The starting design is a helical minibinder of 77 residues: QPVDEDEDAELIIALDKAIFQKVREERKEKGFGEPDDEIIKEYRKKFSKEQIKEIKEFAKENGMTLKEAAEEFAKNQ

It sits against the C-terminal region of a TonB protein from Mucilaginibacter: MKKTLILLFLACVSYQVSAQKSINIADTIVAGSIEKSCPGGFEAFKLYIKKNVRVPAIAFENHKVGTTYVSFIIEPDGSVSHVCTIFAAGSGMDEEVVRAISNSKNWSPVVIDNNPVRSFCRAGVQFFADFNKNSMWVDAKQID

The predicted pose of the binder on its target:
């Protein structure tokens, strides 16, 4: 009787914890979600990217479009770290994306057992052009 | 062991980069276009806690950096 109740309790706790958190991908880092960790969700992240990522002059002059893919860690204090280009678009575009994401603040970190933990995220930032209007713009692309 | 958290971050980032680049190169070689978002999402699922631990042990046993070990594992996927 006592052992059976203890096993049911432990199984229930394990299920609840697994159902409430992201997949652990290392001892100290969990899988993250921009939708959950950016205040205002992925739409707020798109607005941040549109506001803070500049099209480099050389990309504009050469009519370069493409997508920068980045990985980063959301830290327990709401900052980001380890921002890395995992696939480059070139022409200075990747450096602008890394700078903008590195400077982002006030993320809501993943919380496990009342402790904020580090989480791993990916994002795409796509550069568009309309040569008829001589314009370029950027937008974020959800890949997590 | 204050560097363990940074080692996990360094390894996850290096592995993600290496695998992502491999997927793109393989699709180019086969005449396909760029990976779509669904292919990229599927690749993020390759990072398990056990796999990360194995790669760290591999690096240690072979005197490699975590970046080198991640690149080696990506080649053998």
């Amino acid at each position: 009787m006592k052992k059976t109740l203890i096993l049911l309790f432990l199984a229930c706790v394990s299920y609840q914890v697994s159902a409430q958190k992201s997949i652990n991908i290392a001892d100290t880092i969990v899988a993250g979600s921009i939708e959950k960790s950016c205040p205002g969700g992925f739409e707020a992240f798109k607005l941040y990217i549109k506001k803070n990522v500049r099209v480099p002059a050389i990309a504009f002059e050469n009519h370069k479009v493409g997508t920068t893919y980045v990985s980063f860690i959301i830290e327990p204090d709401g900052s980001v770290s380890h921002v890395c280009t995992i696939f480059a678009a070139g022409s200075g575009m990747d450096e602008e994306v890394v700078r903008a994401i590195s400077n982002s603040k006030n993320w809501s970190p993943v919380v496990i057992d009342n402790n904020p933990v580090r989480s791993f995220c990916r994002a795409g930032v796509q550069f568009f052009a309309d040569f008829n209007k001589n314009s370029m713009w950027v937008d974020a692309k959800q890949i997590d | 062991q204050p560097v363990d958290e940074d080692e996990d971050a360094e390894l996850i980032i290096a592995l993600d980069k290496a695998i992502f680049q491999k997927v793109r190169e393989e699709r180019k070689e086969k005449g396909f276009g760029e990976p779509d978002d669904e292919i990229i999402k599927e690749y993020r699922k390759k990072f398990s806690k056990e796999q990360i631990k194995e790669i760290k042990e591999f690096a240690k046993e072979n005197g490699m950096t975590l970046k080198e070990a991640a690149e080696e594992f990506a080649k053998n996927q």

Binder helix 1 lays A9, I12, I13 and F20 along a largely hydrophobic surface that includes the target's I29, Y69, H82, C84, I86, F87 and F120. In helix 2, the binder's I40 rests on target Y69 and I143. Salt bridges join the binder's D6, D16, D37, R44 and K49 to the target's R118, R122, K141, D144 and D27, respectively.

Each new design makes replacements in the incumbent, the best binder so far. Every structure here, and every gain, loss or lack of effect, is estimated by computation rather than measured.

What does A9→I + I13→K + D37→A + F47→M do to the starting design? It is computed to be strongly unfavorable, and no reliable pose emerges. The binder's I13 lies against target S71, C84 and F120, where lysine would plausibly bury a charge, and alanine at 37 cannot keep the salt bridge to target K141. The blame cannot be assigned to any one replacement.

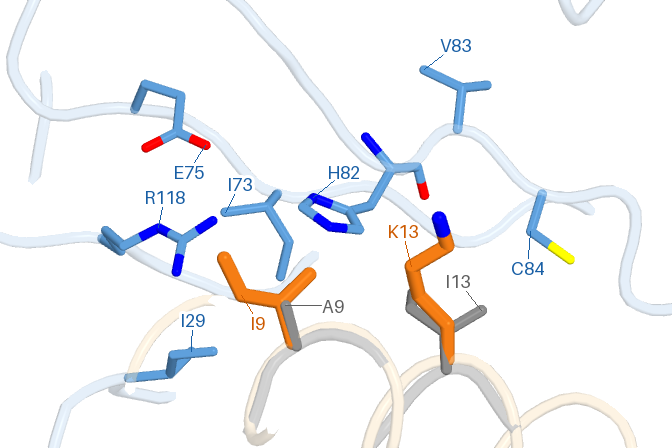
I13→K and A9→I are laid onto the starting pose near target I29, H82 and C84, with old side chains gray, new ones orange and target residues blue. In every panel, a dashed line is a polar contact in that particular model; the description keeps to bonds found in a majority of the models.

How does D16→S + Y43→W fare? It ranks far lower than the start and cannot be placed with confidence. Serine gives up the charge that pairs binder D16 with target R122, while tryptophan enlarges a side chain that only grazes the same arginine. Either change, or their combination, could be responsible.

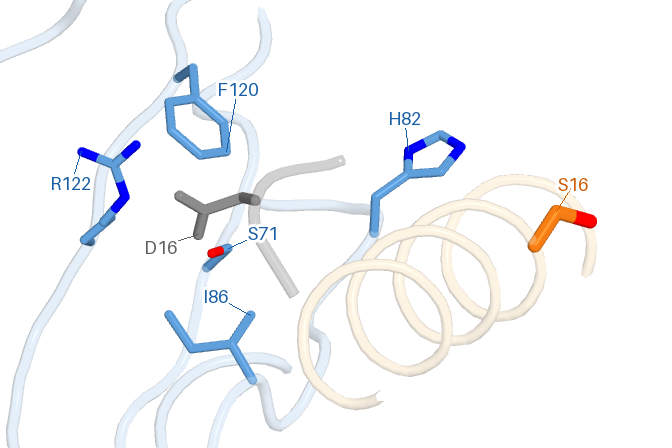
D16→S is laid onto the starting pose beside target I86, F120 and R122.

What about D6→S + R24→L + R44→Y + S48→R? This set is predicted to impair binding severely. The new pose is uncertain, but the old one shows what is at stake: binder D6 pairs with target R118, and binder R44 with target D144. Losing both charge pairs at once may be too costly.

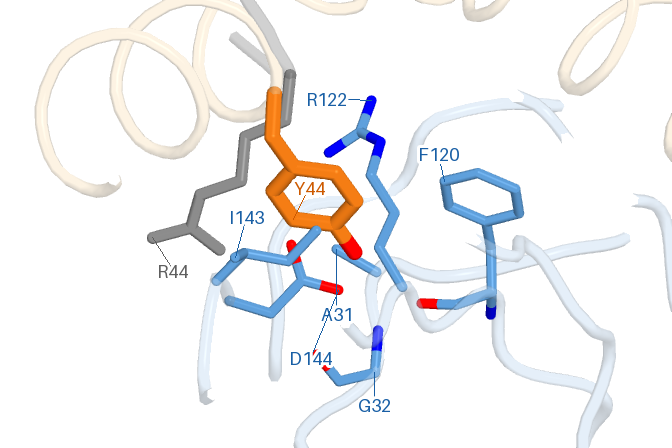
R44→Y is overlaid on the starting pose near target R122, I143 and D144.

Where does D4→Y + F20→M land? It is expected to reduce affinity greatly, and its placement is unresolved. Binder D4 has no stable partner, whereas binder F20 nestles among target Y69, I86 and F87. Methionine is hydrophobic too, but its flexible chain may substitute poorly for a flat ring among aromatic neighbors.

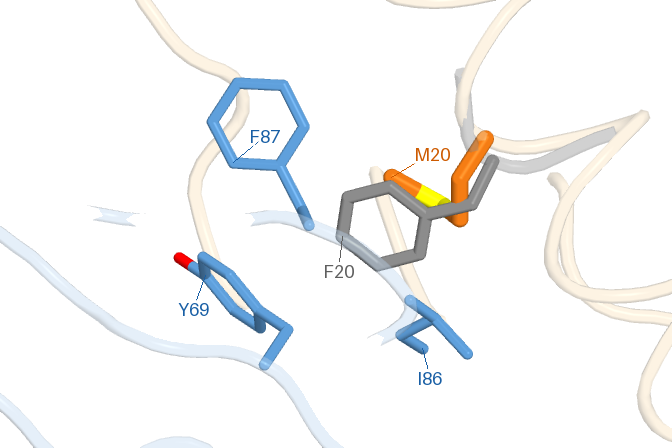
F20→M is set into the starting pose among target Y69, I86 and F87.

And what happens with K17→D + F20→L? The design ranks lower, again without a dependable pose. Aspartate lacks the long aliphatic stem that binder K17 can lay on target I86, and leucine removes the ring at 20. A preference for an aromatic residue would fit both replacements of F20, although neither is tested alone.

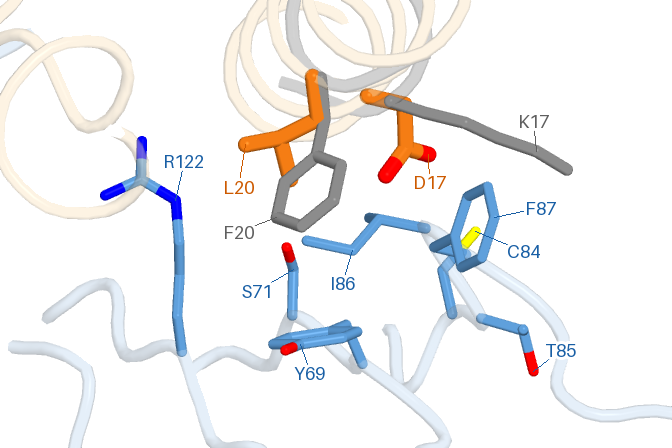
F20→L and K17→D appear on the starting pose with target Y69, I86 and F87.

What should we expect from A9→K + I52→V? The pair is predicted to be very harmful, leaving no trustworthy arrangement to inspect. Binder A9 sits against target I73 and H82, and a long, positively charged side chain may fit badly there. Binder I52 only brushes target I25 and A26, making it the less obvious suspect.

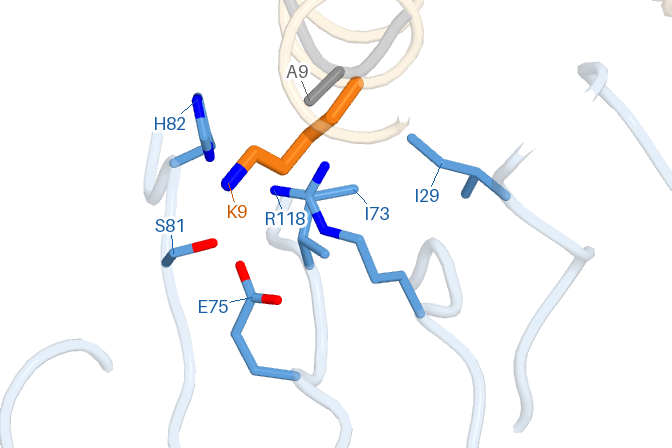
A9→K is superimposed on the starting pose near target I73, H82 and R118.

Which way does D16→M + R44→E move things? It is computed to be highly unfavorable, with no secure pose. Methionine cannot form a salt bridge with target R122. Glutamate at 44 ends the like-charge encounter with that arginine, but could create another with target D144, formerly a partner.

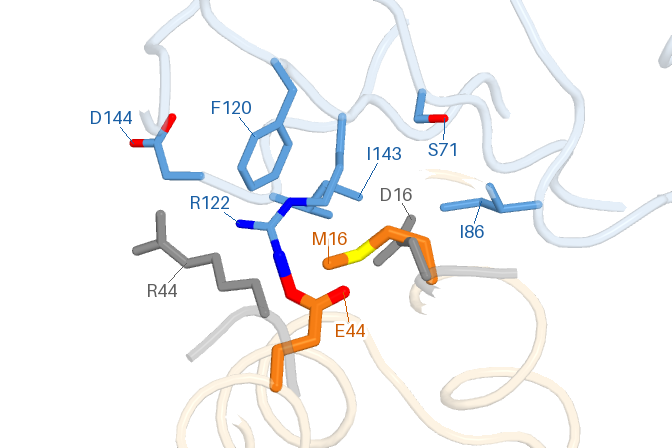
D16→M and R44→E are shown with target F120, R122 and D144.

How does I40→K + R44→Q compare? It ranks lower, so the start remains the incumbent. The new contacts cannot be read reliably, but lysine puts a charge where binder I40 meets target Y69 and I143, and glutamine forfeits the salt bridge to target D144. This design cannot separate the two effects.

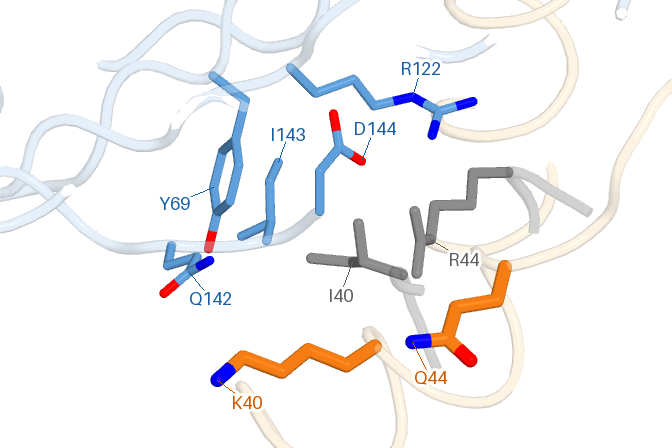
R44→Q and I40→K are laid onto the starting pose near target Y69, R122, I143 and D144.

What comes of A9→I + R24→Y + R44→Q + K46→E? It is predicted to improve binding and becomes the incumbent, with all four replacements carried forward. Binder I9 keeps alanine's contacts with target I73 and H82 and also reaches I29 and R118, suggesting there is room to fill. Binder Y24 stays on target F87, while binder E46 only skims the surface.

The binder's Q44 loses the bridge to target D144 but still lies against R122, now without a competing positive charge. Better packing and less repulsion are both plausible contributors. Notice that A9→I and R44→Q each appear earlier in lower-ranked designs: a group's result is no verdict on each member.

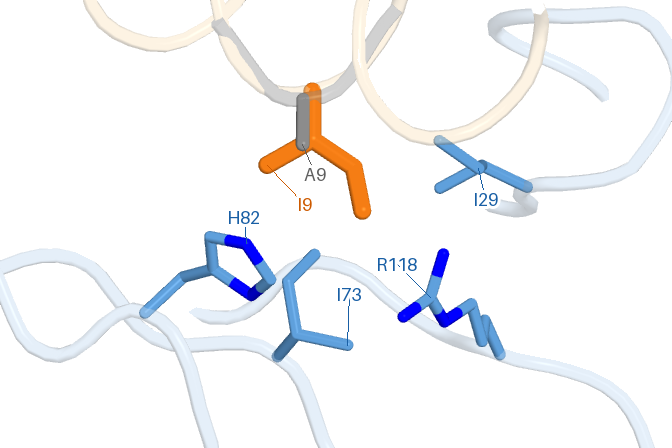
A9→I is shown among target I29, I73, H82 and R118, with the old binder laid onto the new pose.

How does this incumbent respond to K17→R + E54→D? The pair is expected to reduce affinity, even though both charges are preserved. Binder R17 trades packing against target I86 for a hydrogen bond to the backbone of T85, and the shorter binder D54 no longer holds against target F9. The pose shifts and helix 1 loses contacts with target I25 and A26, which new hydrogen bonds apparently do not repay.

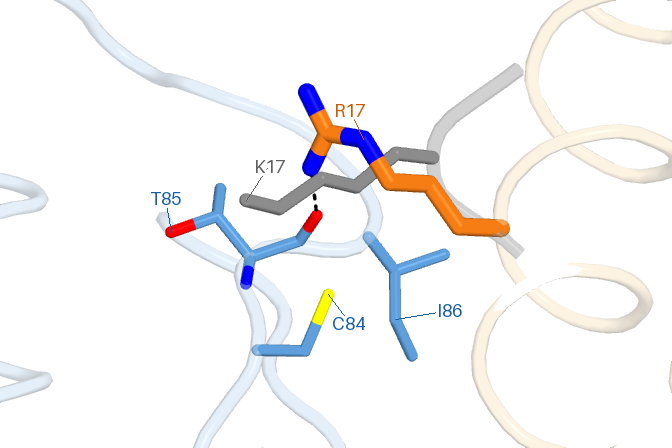
K17→R is shown beside target C84, T85 and I86.

What is the effect of I40→L + Y43→W? It is computed to be favorable, and both replacements pass into a new incumbent. Binder Y43 has no lasting contact in the previous one, but W43 spreads across target Y69, I86, R122 and I143, and its backbone hydrogen-bonds to R122. Binder L40 keeps target Y69 and lets go of I143.

The broad indole ring is the likelier contributor, though it is not isolated. Its earlier showing alongside D16→S suggests that its value depends on the surrounding sequence.

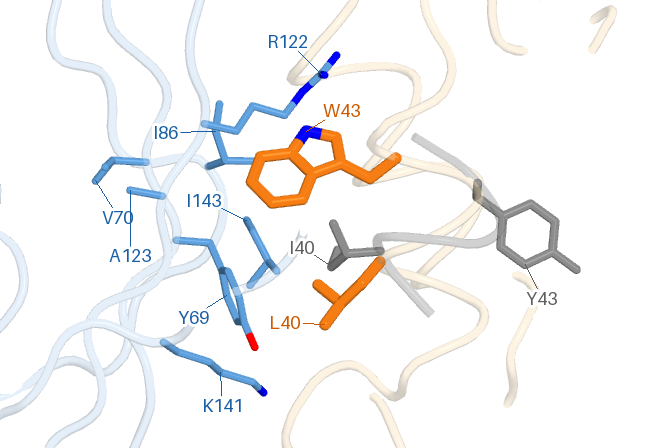
Y43→W and I40→L are shown with target Y69, I86, R122 and I143, the old binder overlaid on the new pose.

How much difference does Y24→F + Q51→E make? The design ranks far lower. Binder F24 still rests on target F87, and position 51 goes from grazing target Q16 to lying against V13 and V17. A charge beside those valines could be costly, but the contacts do not clearly explain so large a drop.

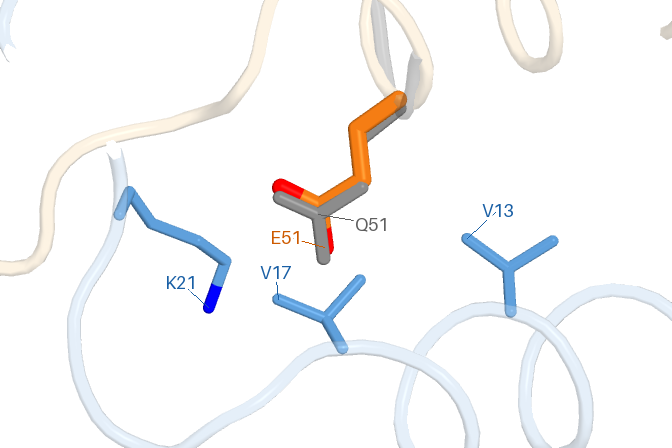
Q51→E is shown near target V13, V17 and K21, with the old binder placed on the new pose.

What follows from D8→I + I12→K + K22→L + S48→T? It is predicted to impair binding sharply, and no convincing pose is found. Binder I12 normally sits among target I25, I29 and F120, all hydrophobic. Burying lysine there is a likely cause, though the other replacements may contribute.

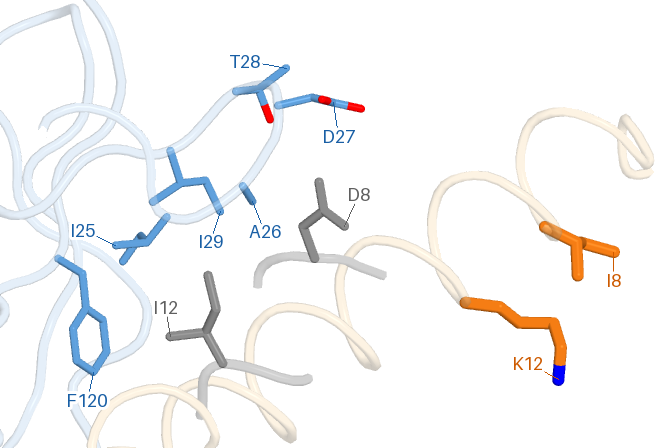
I12→K and D8→I are laid onto the incumbent's pose near target I25, A26, I29 and F120.

Where would you place W43→Q + E46→S? It is expected to reduce affinity substantially. Binder Q43 makes only glancing contact with target R122, abandoning tryptophan's packing on Y69, I86 and I143, and the pose moves. Binder S46 exchanges packing on target A31 for a hydrogen bond to its backbone, apparently little compensation. This supports a role for the large ring at 43.

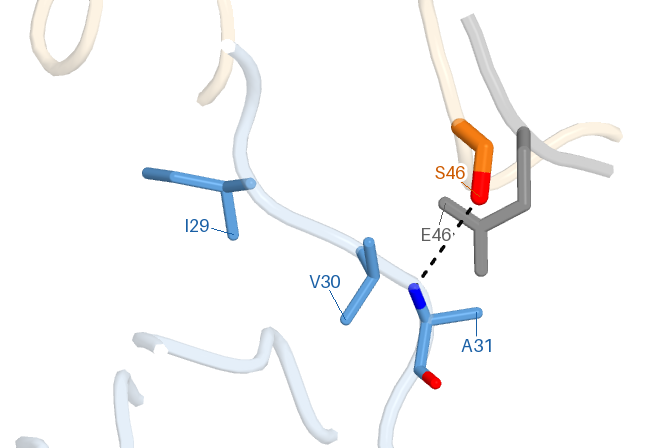
E46→S is shown beside target I29, V30 and A31, with the old binder superimposed on the new pose.

What does D8→M + I13→M + L40→A + K49→Y bring? It is computed to be markedly unfavorable. Binder M13 reaches beyond target H82 and C84 to S71, F72, I73 and F120. In the shifted pose, however, binder M8 loses target A26, binder A40 trades target Y69 for I143, and binder Y49 has no salt bridge to target D27. Wider contact at one position need not mean a better interface.

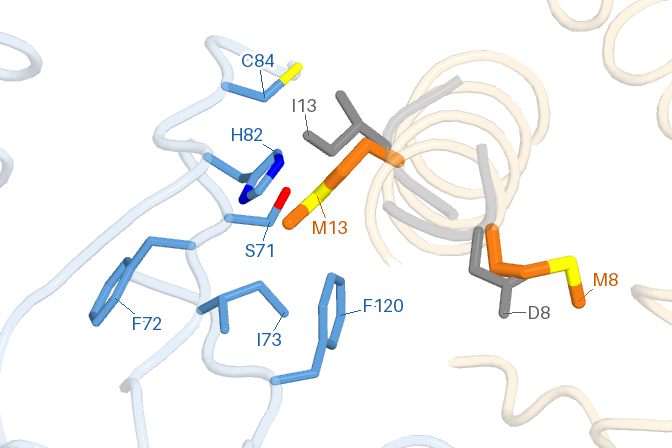
I13→M and D8→M are shown with target S71, I73, C84 and F120, the old binder laid onto the new pose.

How does E5→D + D16→S turn out? It is predicted to be helpful, and this design becomes the incumbent. The shorter binder D5 keeps the salt bridge to target R118 while adding packing and a hydrogen bond to T28. Binder S16 almost withdraws from the interface, but target R122 now pairs with binder E46. The binder's F20 also regains target Y69, and its W43 reaches target V70.

Recall that D16→S + Y43→W ranks far lower on the starting sequence, yet both are present here. One possible reason is that binder position 46, originally lysine, can now supply the acidic partner.

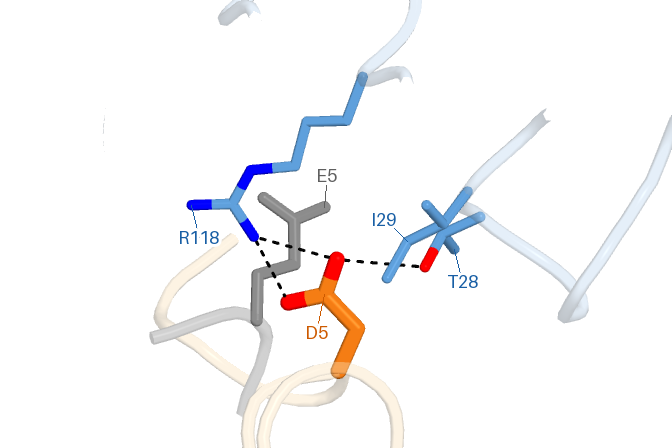
E5→D is shown with target T28, I29 and R118.

What about I13→Y + S16→I + E54→D + F73→H? The combination is predicted to be severely harmful, and its pose is in doubt. Binder F73 lies on target V13 and V17, a nonpolar patch that probably suits histidine less well. Larger side chains at 13 and 16 might also crowd helix 1 against the target.

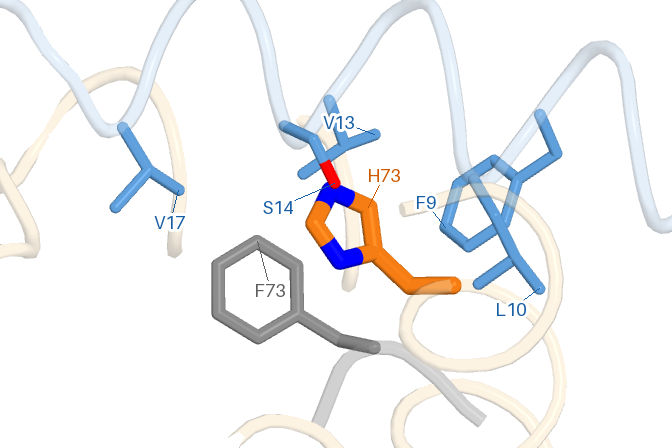
F73→H is laid onto the incumbent's pose near target L10, V13 and V17.

What does D5→T + L40→V do? It ranks lower and is not kept. Binder T5 touches target R118 but cannot form the salt bridge, and the hydrogen bond to target T28 disappears as the pose shifts. Binder V40 retains target Y69 and adds I143, so the missing carboxylate at 5 seems the better explanation.

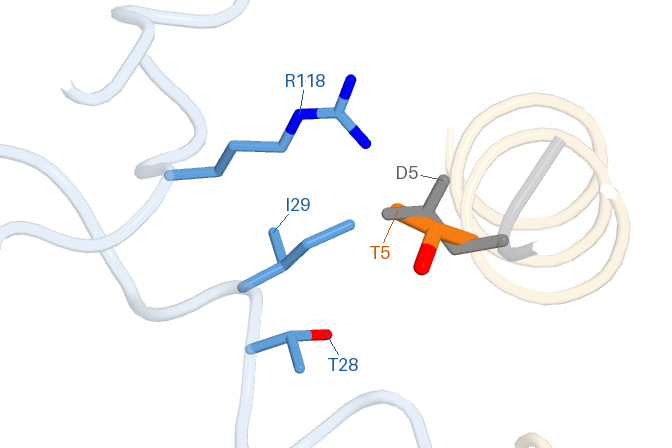
D5→T is shown with target T28, I29 and R118.

The best design overall carries E5→D + A9→I + D16→S + R24→Y + I40→L + Y43→W + R44→Q + K46→E. It ranks far higher than the start and has a confidently predicted interface. Its sequence is: QPVDDDEDIELIIALSKAIFQKVYEERKEKGFGEPDDEILKEWQKEFSKEQIKEIKEFAKENGMTLKEAAEEFAKNQ

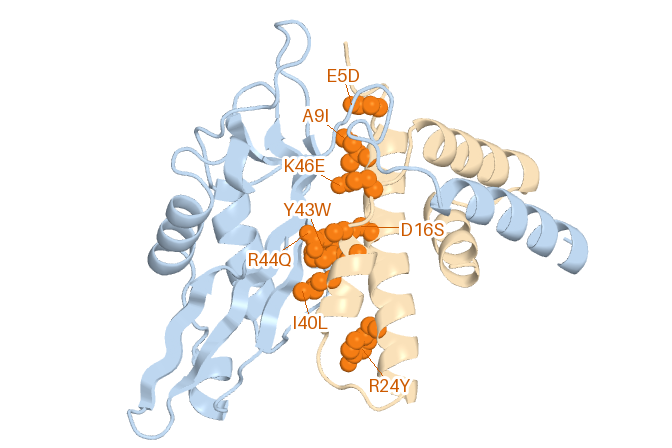
The whole final complex shows the target in pale blue and the binder in pale orange, with side chains that differ from the start as orange spheres.

So what does this target want from a binder? The predictions favor a hydrophobic face on helix 1, with isoleucines at 9, 12 and 13 covering target I25, I29, H82, C84 and F120. They favor aromatic rings farther along: binder F20 and W43 around target Y69 and I86, and binder Y24 on target F87, supported by leucine at 40. The binder's I55, F58 and F73 cover another nonpolar patch, on the target helix bearing F9, V13 and V17.

Among polar positions, the predictions favor aspartate at 5 for target T28 and R118, an acidic partner such as binder E46 for target R122, and neutral glutamine at 44. In that setting, a small serine is accommodated at 16. They weigh against lysine at binder positions 9, 12, 13 or 40, against losing the rings at 20 or 43, and against added polarity facing the target's V13 and V17. Because every design changes several residues together, these preferences remain inferences, best supported in the combination that ranks highest.